The target is a DUF1311 domain-containing protein from Gammaproteobacteria: MGSLRSLRLLRRQLSLGVRPMRIYVHTLRSIALIVLGLCSVDSVQASTAQCDGNTLEIQTCMAKKLDKANTRLARYLTAAQARIDKDFGSRPNLKTAQAAWVHYRELECGDVFELWAQGTYRTTASSECMLRLTKERTHEIWQAYLTYQDSTPPLLPEPR

The starting design is an 87-residue minibinder: SEKLREFLKKLSKKQKRAFKDLLENGPEGEDRAKAILKFMAKNGYKFEGGSSVDSDDIDDLSDEAQDFFFLFLSLTPPSLLAMLRSV

A model of the two together, with the target as the first chain:
């Protein structure tokens, strides 16, 4: 109690790094959360299992998925730029925001690569990071620029 | 992206070397994306809707060229080099 300051960040880790241990207070649910966490990792591995085979085959498959994701993002960005030009003039600056986001993706997924120390999974984990962030960005672009606040249909389908 | 792979397949050894040099030693960010567009136009790619890829304003680009611009903005040099090797 006397440490409301510990609370301060308490630690924001809590909000980010969340005391993973604390959640196990709900022991049965902690097991479920661990299973869900494992399922999240397994879902990444299940995405990798949609890419299966030897290491080269998996990496080739992941590269194709990432290529499709980047191509889709590019299409959504082009549509977003057209919407900005039509409805918002010279603001927002999509090109600058996107360049900054690319740098963020490089750093974030570079850190994922480093977390996997040594091992053939480093490349797969980094590729999954790239794929996830790219799909998330596509959805962010869609939501920001390609939807309307009323019931007007979106300019492109909701991605995913 | 399929169009990009087909374009890369058609490059001569000399052209592939020039593309690799552009990726390794050329500009970054938006300038890289523009430089790759110019490389494609110079090396035989016919952009639909418009031939101008020299514009500083992406709004002047055709939809196809804008798609490529945002694609190259989002791709990394290692990804493009890997694509070049795979074709």
């Amino acid at each position: 109690m006397g440490s409301l300051r510990s609370l301060r960040l308490l630690r924001r880790q809590l909000s980010l790094g969340v005391r993973p241990m604390r959640i196990y207070v709900h022991t049965l649910r902690s097991i479920a959360l661990i299973v869900l966490g494992l399922c999240s990792v397994d879902s990444v591995q299940a995405s990798t299992a949609q890419c299966d085979g030897n290491t080269l085959e998996i990496q080739t498959c992941m590269a194709k998925k990432l290529d499709k994701a980047n191509t889709r993002l590019a299409r959504y960005l082009t549509a977003a730029q057209a919407r900005i030009d039509k409805d918002f003039g010279s603001r927002p600056n999509l090109k600058t925001a996107q360049a900054a986001w690319v740098h963020y993706r490089e750093l974030e997924c570079g850190d994922v690569f480093e977390l996997w120390a040594q091992g053939t999974y480093r490349t797969t984990a980094s590729s999954e990071c790239m794929l996830r962030l790219t799909k998330e960005r596509t959805h962010e672009i869609w939501q920001a620029y390609l939807t309307y606040q009323d019931s007007t249909p979106p300019l492109l389908p909701e991605p995913r | 992206s399929e169009k990009l792979r087909e374009f890369l397949k058609k490059l001569s050894k000399k052209q592939k070397r020039a593309f690799k040099d552009l990726l390794e030693n050329g500009p970054e960010g938006e300038d890289r994306a523009k430089a790759i567009l110019k490389f494609m136009a110079k090396n035989g790619y016919k952009f639909e809707g418009g031939s101008s890829v020299d514009s500083d304003d992406i709004d002047d680009l055709s939809d196809e060229a804008q798609d490529f611009f945002f694609l190259f903005l989002s791709l990394t040099p290692p990804s493009l080099l890997a694509m070049l090797r795979s074709v």

The site is a helical surface running roughly from target D67 to R105. Binder helix 4 lies across it, facing target A74, L77, T78, L94, K95 and Q98. Around it, the binder's N-terminus meets target D67, helix 3 approaches target K95, and a loop reaches target Q81 and D85. Every substitution is in the binder, and all structures and binding effects here come from computation rather than experiment.

## Step 1: L71F

The L71F variant is predicted to bind less tightly than the baseline, here the starting design. Binder L71, in helix 4, rests against target N70, while the phenylalanine variant has no reliable pose. A rigid ring may fit poorly beside that small polar side chain. L71 stays.

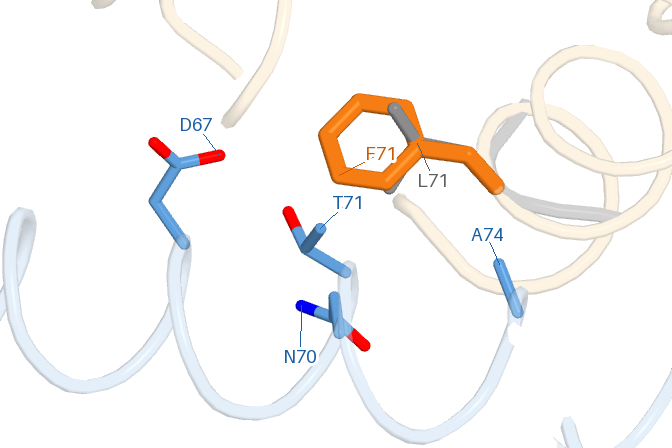
L71F near target D67, N70, T71 and A74, with the old side chain gray, the new one orange and target residues blue. In every panel, a dashed line is a polar contact in that particular model; the discussion ignores those that don't recur across predictions.

## Step 2: D56Y

The computed binding outlook for D56Y is likely negative. Binder D56 sits in a loop and only grazes target K95, and with tyrosine the complex becomes uncertain. So slight a contact does not explain the loss. D56 stays.

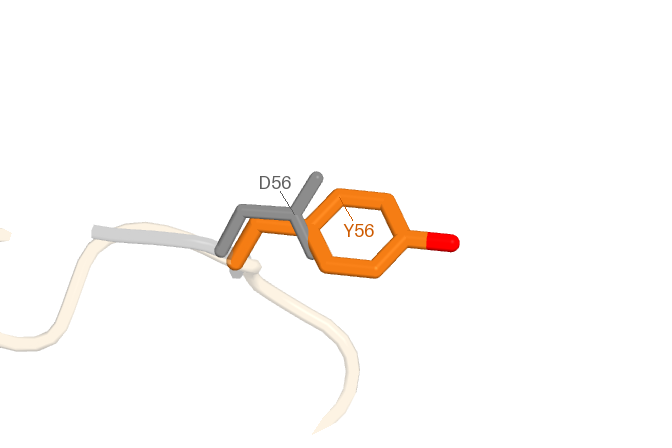
D56Y, with no target residue close enough to be drawn.

## Step 3: D63E

The modelled interface for D63E is likely better than the baseline's. Both acids, at this spot in helix 4, just brush target T78, so the contacts offer no explanation. Glutamate generally suits a helix better than aspartate, which may help. D63E joins the baseline.

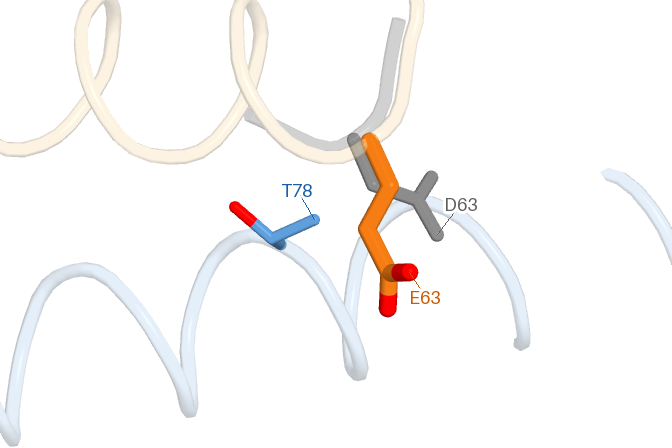
D63E beside target T78.

## Step 4: R5K

For R5K, computed binding is about unchanged. Binder R5, in helix 1, forms a salt bridge with target D67, and lysine does the same, suggesting that either positive side chain serves. The baseline keeps R5.

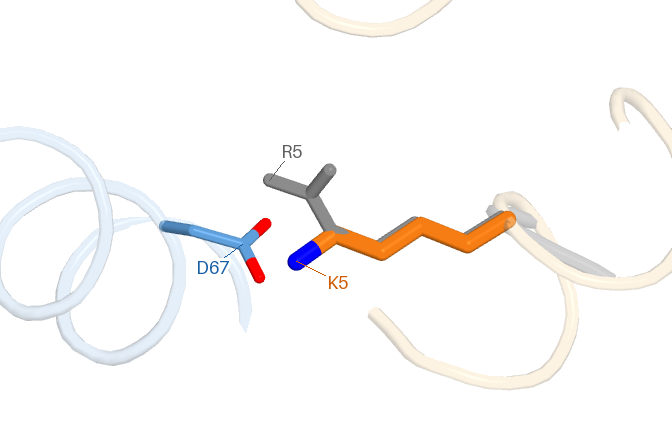
R5K beside target D67.

## Step 5: S1H

With S1H, predicted binding suffers badly. The binder's N-terminal serine hydrogen-bonds to target D67 and lies against target T71, whereas the histidine variant cannot be placed with confidence. A small hydroxyl probably fits where an imidazole ring cannot. S1 is retained.

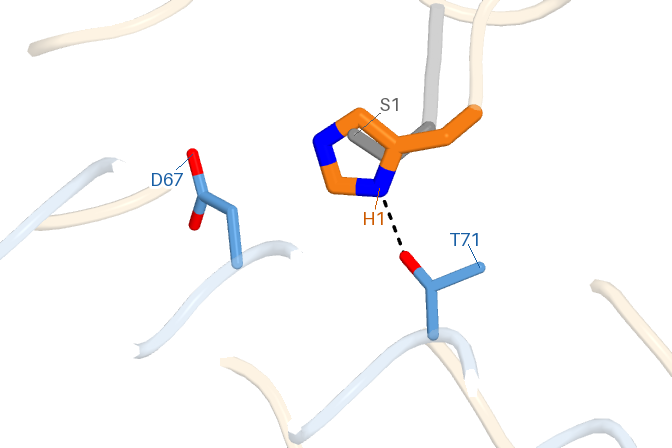
S1H with target D67 and T71.

## Step 6: L73D

The L73D variant is predicted to bind far less tightly than the baseline. Binder L73, in helix 4, leans on target K95 and Q98, and no dependable pose emerges with aspartate. Those target residues have polar tips but hydrocarbon stems, which leucine can plausibly cover and a short, charged side chain cannot. L73 stays.

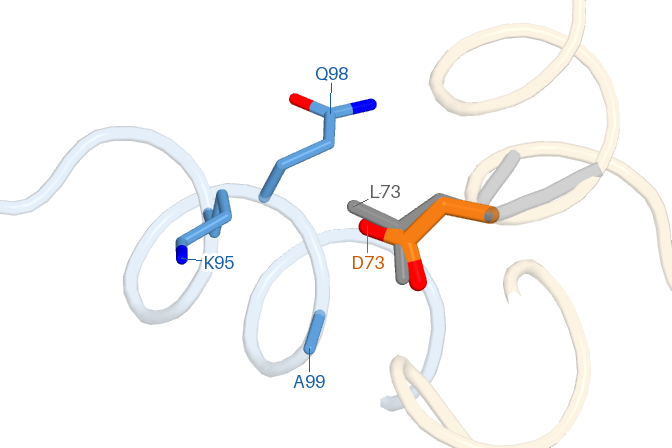
L73D laid onto the earlier design's pose, with target K95, Q98 and A99.

## Step 7: D67E

The computed outlook for D67E is likely positive. Binder D67, in helix 4, hydrogen-bonds to target T78, including through a backbone bond. Glutamate keeps the backbone bond and lies along target A74, R75 and T78, so its extra methylene seems to let it cover more of the target helix.

Elsewhere, binder E30 now touches target A99, binder S74 meets target N70, and binder D59 trades packing against target D85 for a hydrogen bond to target S90. Binder Q66 lets go of target T78. The benefit may therefore be spread across the interface. D67E is carried forward alongside D63E.

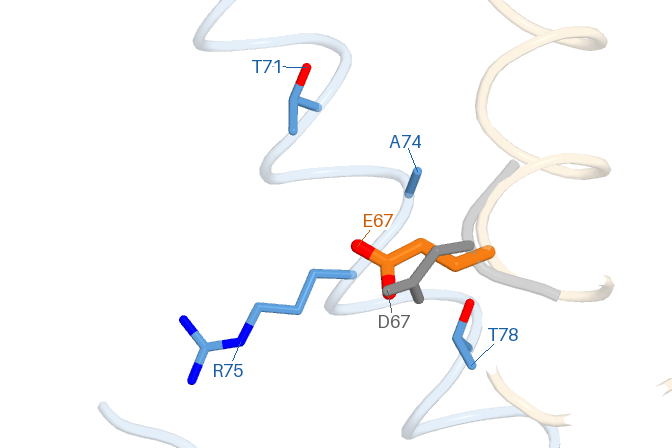
D67E with target T71, A74, R75 and T78.

## Step 8: F70Q

The modelled interface for F70Q is likely far worse than the baseline's. Binder F70 projects from helix 4 among target A74, L77, T78, L94 and K95, and with glutamine there is no convincing bound arrangement. The patch is largely nonpolar, so an amide is presumably a poor replacement for the ring. F70 stays.

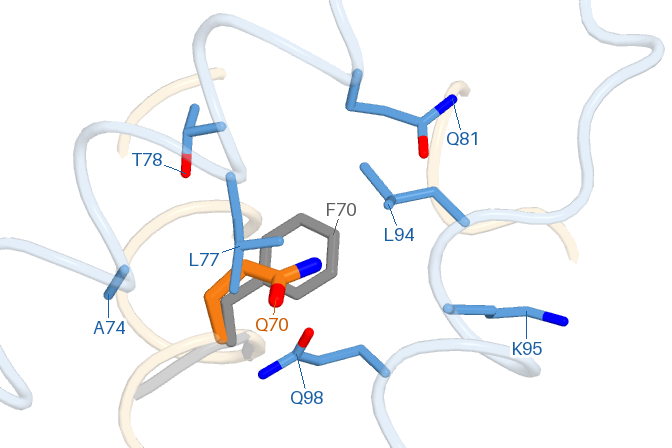
F70Q laid onto the earlier design's pose, with target A74, L77, T78, Q81, L94, K95 and Q98.

## Step 9: E67A

For E67A, computed binding is much weaker. Alanine only skims target A74 and T78, giving up glutamate's packing along target A74, R75 and T78 and the backbone hydrogen bond. The binder loop also loses its I58 contact with target Q81 and its D59 bond to target S90, while binder K34 comes near the like-charged target K95. These changes probably add up, and E67 remains.

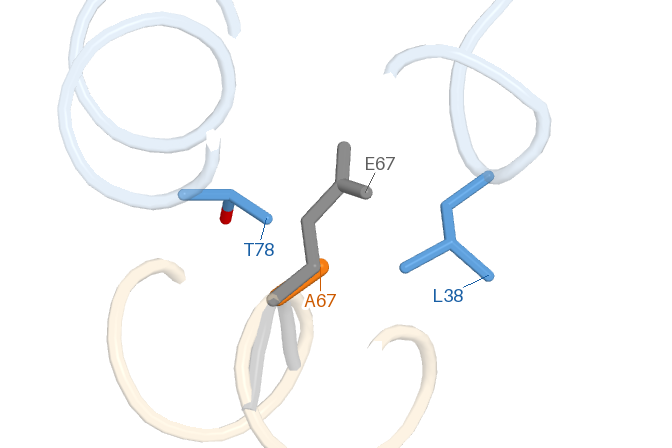
E67A with the old binder laid onto the new pose, showing target L38 and T78.

## Step 10: F70K

With F70K, predicted binding suffers severely. The ring's contacts with target A74, L77, T78, L94 and K95 give way to an uncertain pose. Lysine has a long hydrocarbon stem, but burying its charged end among target leucines is likely costly. The baseline is unchanged.

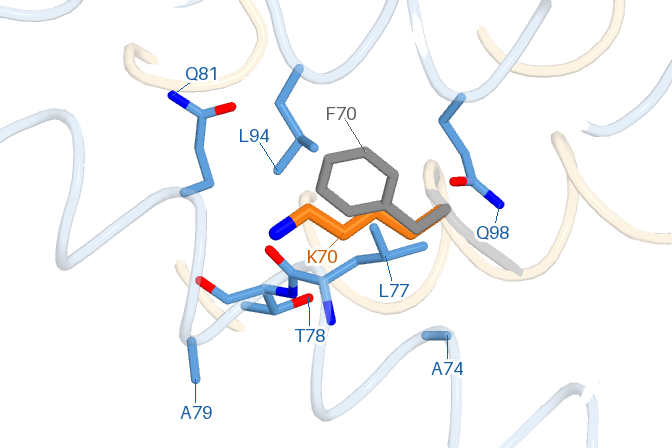
F70K laid onto the earlier design's pose, with target residues including A74, L77, T78 and L94.

## Step 11: L73Y

The L73Y variant is expected to bind far less tightly than the baseline. Binder L73 now sits against target Q98 and A99, and tyrosine touches both plus target K95. However, binder F70 loses target L94, binder E30 loses target A99, and binder D59 presses against the acidic target D85. The larger ring may gain local contact by unseating its neighbours. L73 stays.

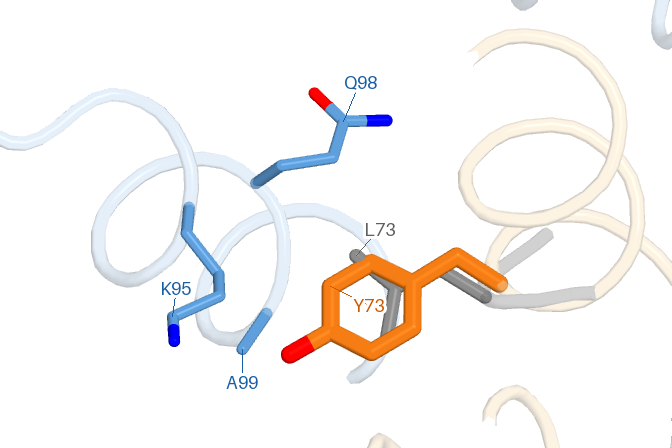
L73Y with target K95, Q98 and A99.

## Step 12: F70V

The computed outlook for F70V is likely very negative. No trustworthy pose replaces the packing of binder F70 around target L77 and L94. Valine is nonpolar, but it is probably too short to span the patch, and its beta branching is less suited to a helix. F70 is retained.

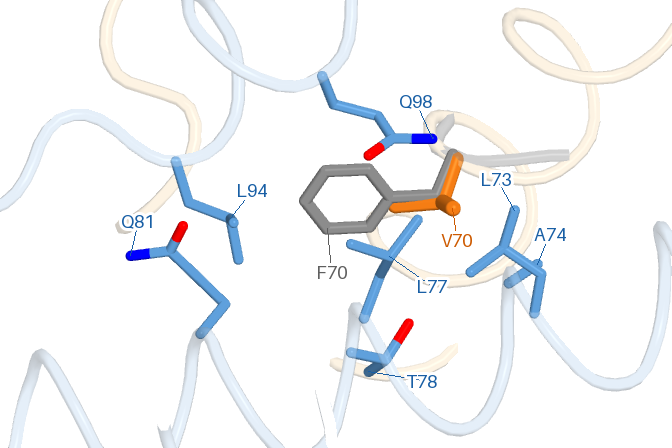
F70V laid onto the earlier design's pose, with target residues including A74, L77, T78 and L94.

## Step 13: L73V

The modelled interface for L73V is likely far worse than the baseline's. Leucine reaches target Q98 and A99, while the valine variant has no well-defined placement. Taken with aspartate and tyrosine, this suggests that the position needs leucine's length and shape as well as its nonpolar character. L73 stays.

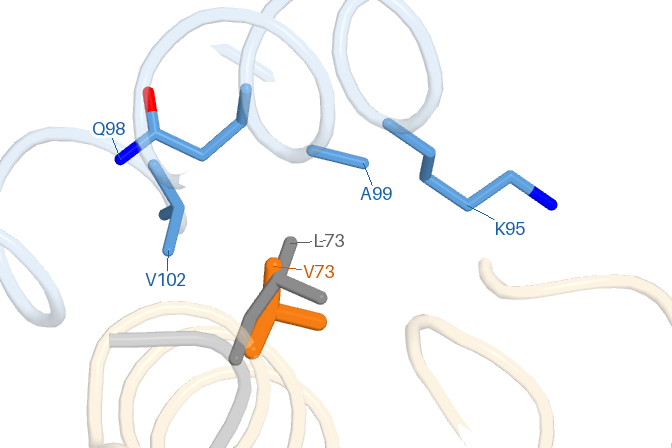
L73V with target K95, Q98, A99 and V102.

## Step 14: E67G

For E67G, computed binding is weaker. Glycine loses the packing against target A74, R75 and T78 but preserves the backbone hydrogen bond to T78. Binder K34 again nears target K95, while binder D56 gains a backbone hydrogen bond to that lysine and binder L71 picks up target A74. The preserved and added contacts may be why glycine costs less than alanine. E67 remains.

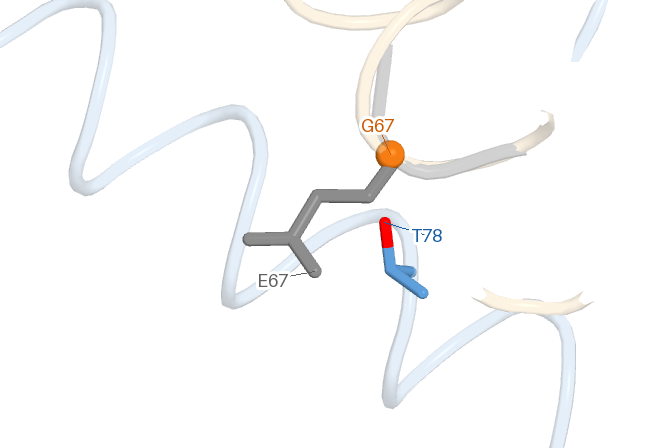
E67G with the old binder laid onto the new pose, showing target T78.

## Step 15: D59S

With D59S, predicted binding improves. Binder D59, in the loop, hydrogen-bonds to target Q81 and S90 but holds its negative charge close to target D85. Serine gives up those bonds and forms one with D85 itself. Replacing a repulsion with a hydrogen bond is the likely benefit, and D59S joins the baseline.

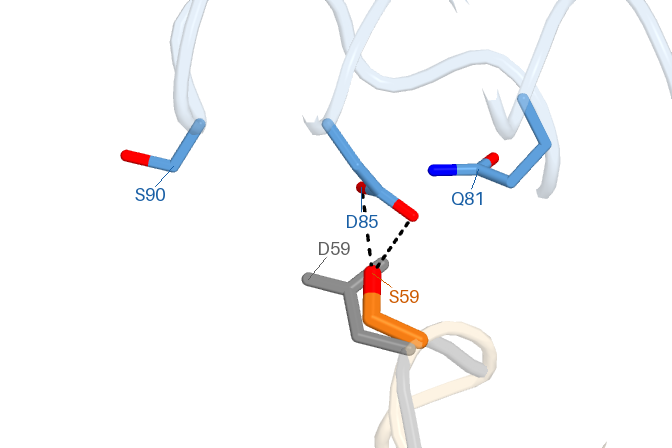
D59S with target Q81, D85 and S90.

## Step 16: F70L

The F70L variant is predicted to bind far less tightly than the baseline. Binder F70 nestles against target A74, L77, T78 and L94, and even leucine yields no reliable pose. Since polar, charged and aliphatic replacements all fare badly, the ring's size and flat face probably matter. F70 stays.

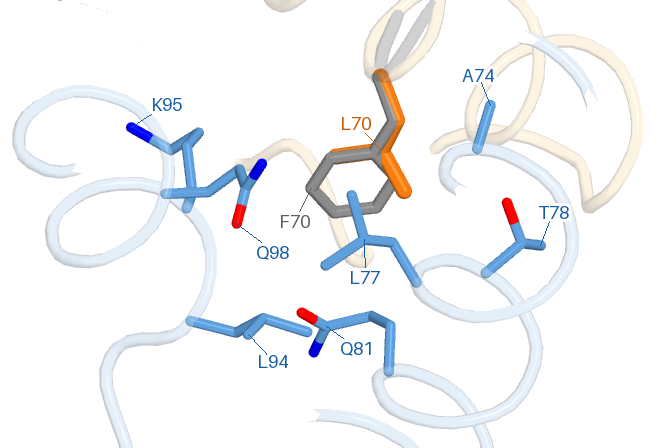
F70L laid onto the earlier design's pose, with target A74, L77, T78, Q81, L94, K95 and Q98.

## What this target wants

The best design carries D59S/D63E/D67E and is predicted to bind far better than the start, with a confidently modelled interface: SEKLREFLKKLSKKQKRAFKDLLENGPEGEDRAKAILKFMAKNGYKFEGGSSVDSDDISDLSEEAQEFFFLFLSLTPPSLLAMLRSV

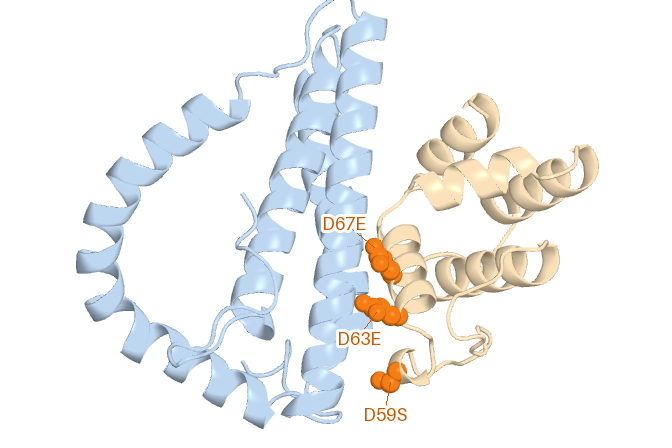
The whole final complex, with the target pale blue, the binder pale orange and the D59S/D63E/D67E side chains as orange spheres.

The predictions favor an interface built on binder helix 4. They call for phenylalanine at 70 against target A74, L77, T78 and L94, leucine at 73 against target Q98 and A99, and glutamate at 67 reaching along target A74 and R75. Leucine is preferred to phenylalanine at binder 71, and glutamate to aspartate at binder 63, although the latter position hardly meets the target.

At the edges, they favor small hydroxyl side chains facing the target's acids: binder S1 at target D67 and binder S59 at target D85. Arginine and lysine serve about equally at binder 5.

By the same predictions, avoid an acid opposite target D85, bulky rings at binder 1, 56, 71 or 73, and a shortened side chain at binder 67. Take particular care with binder F70 and L73, where every replacement tried, nonpolar ones included, is computed to weaken binding sharply.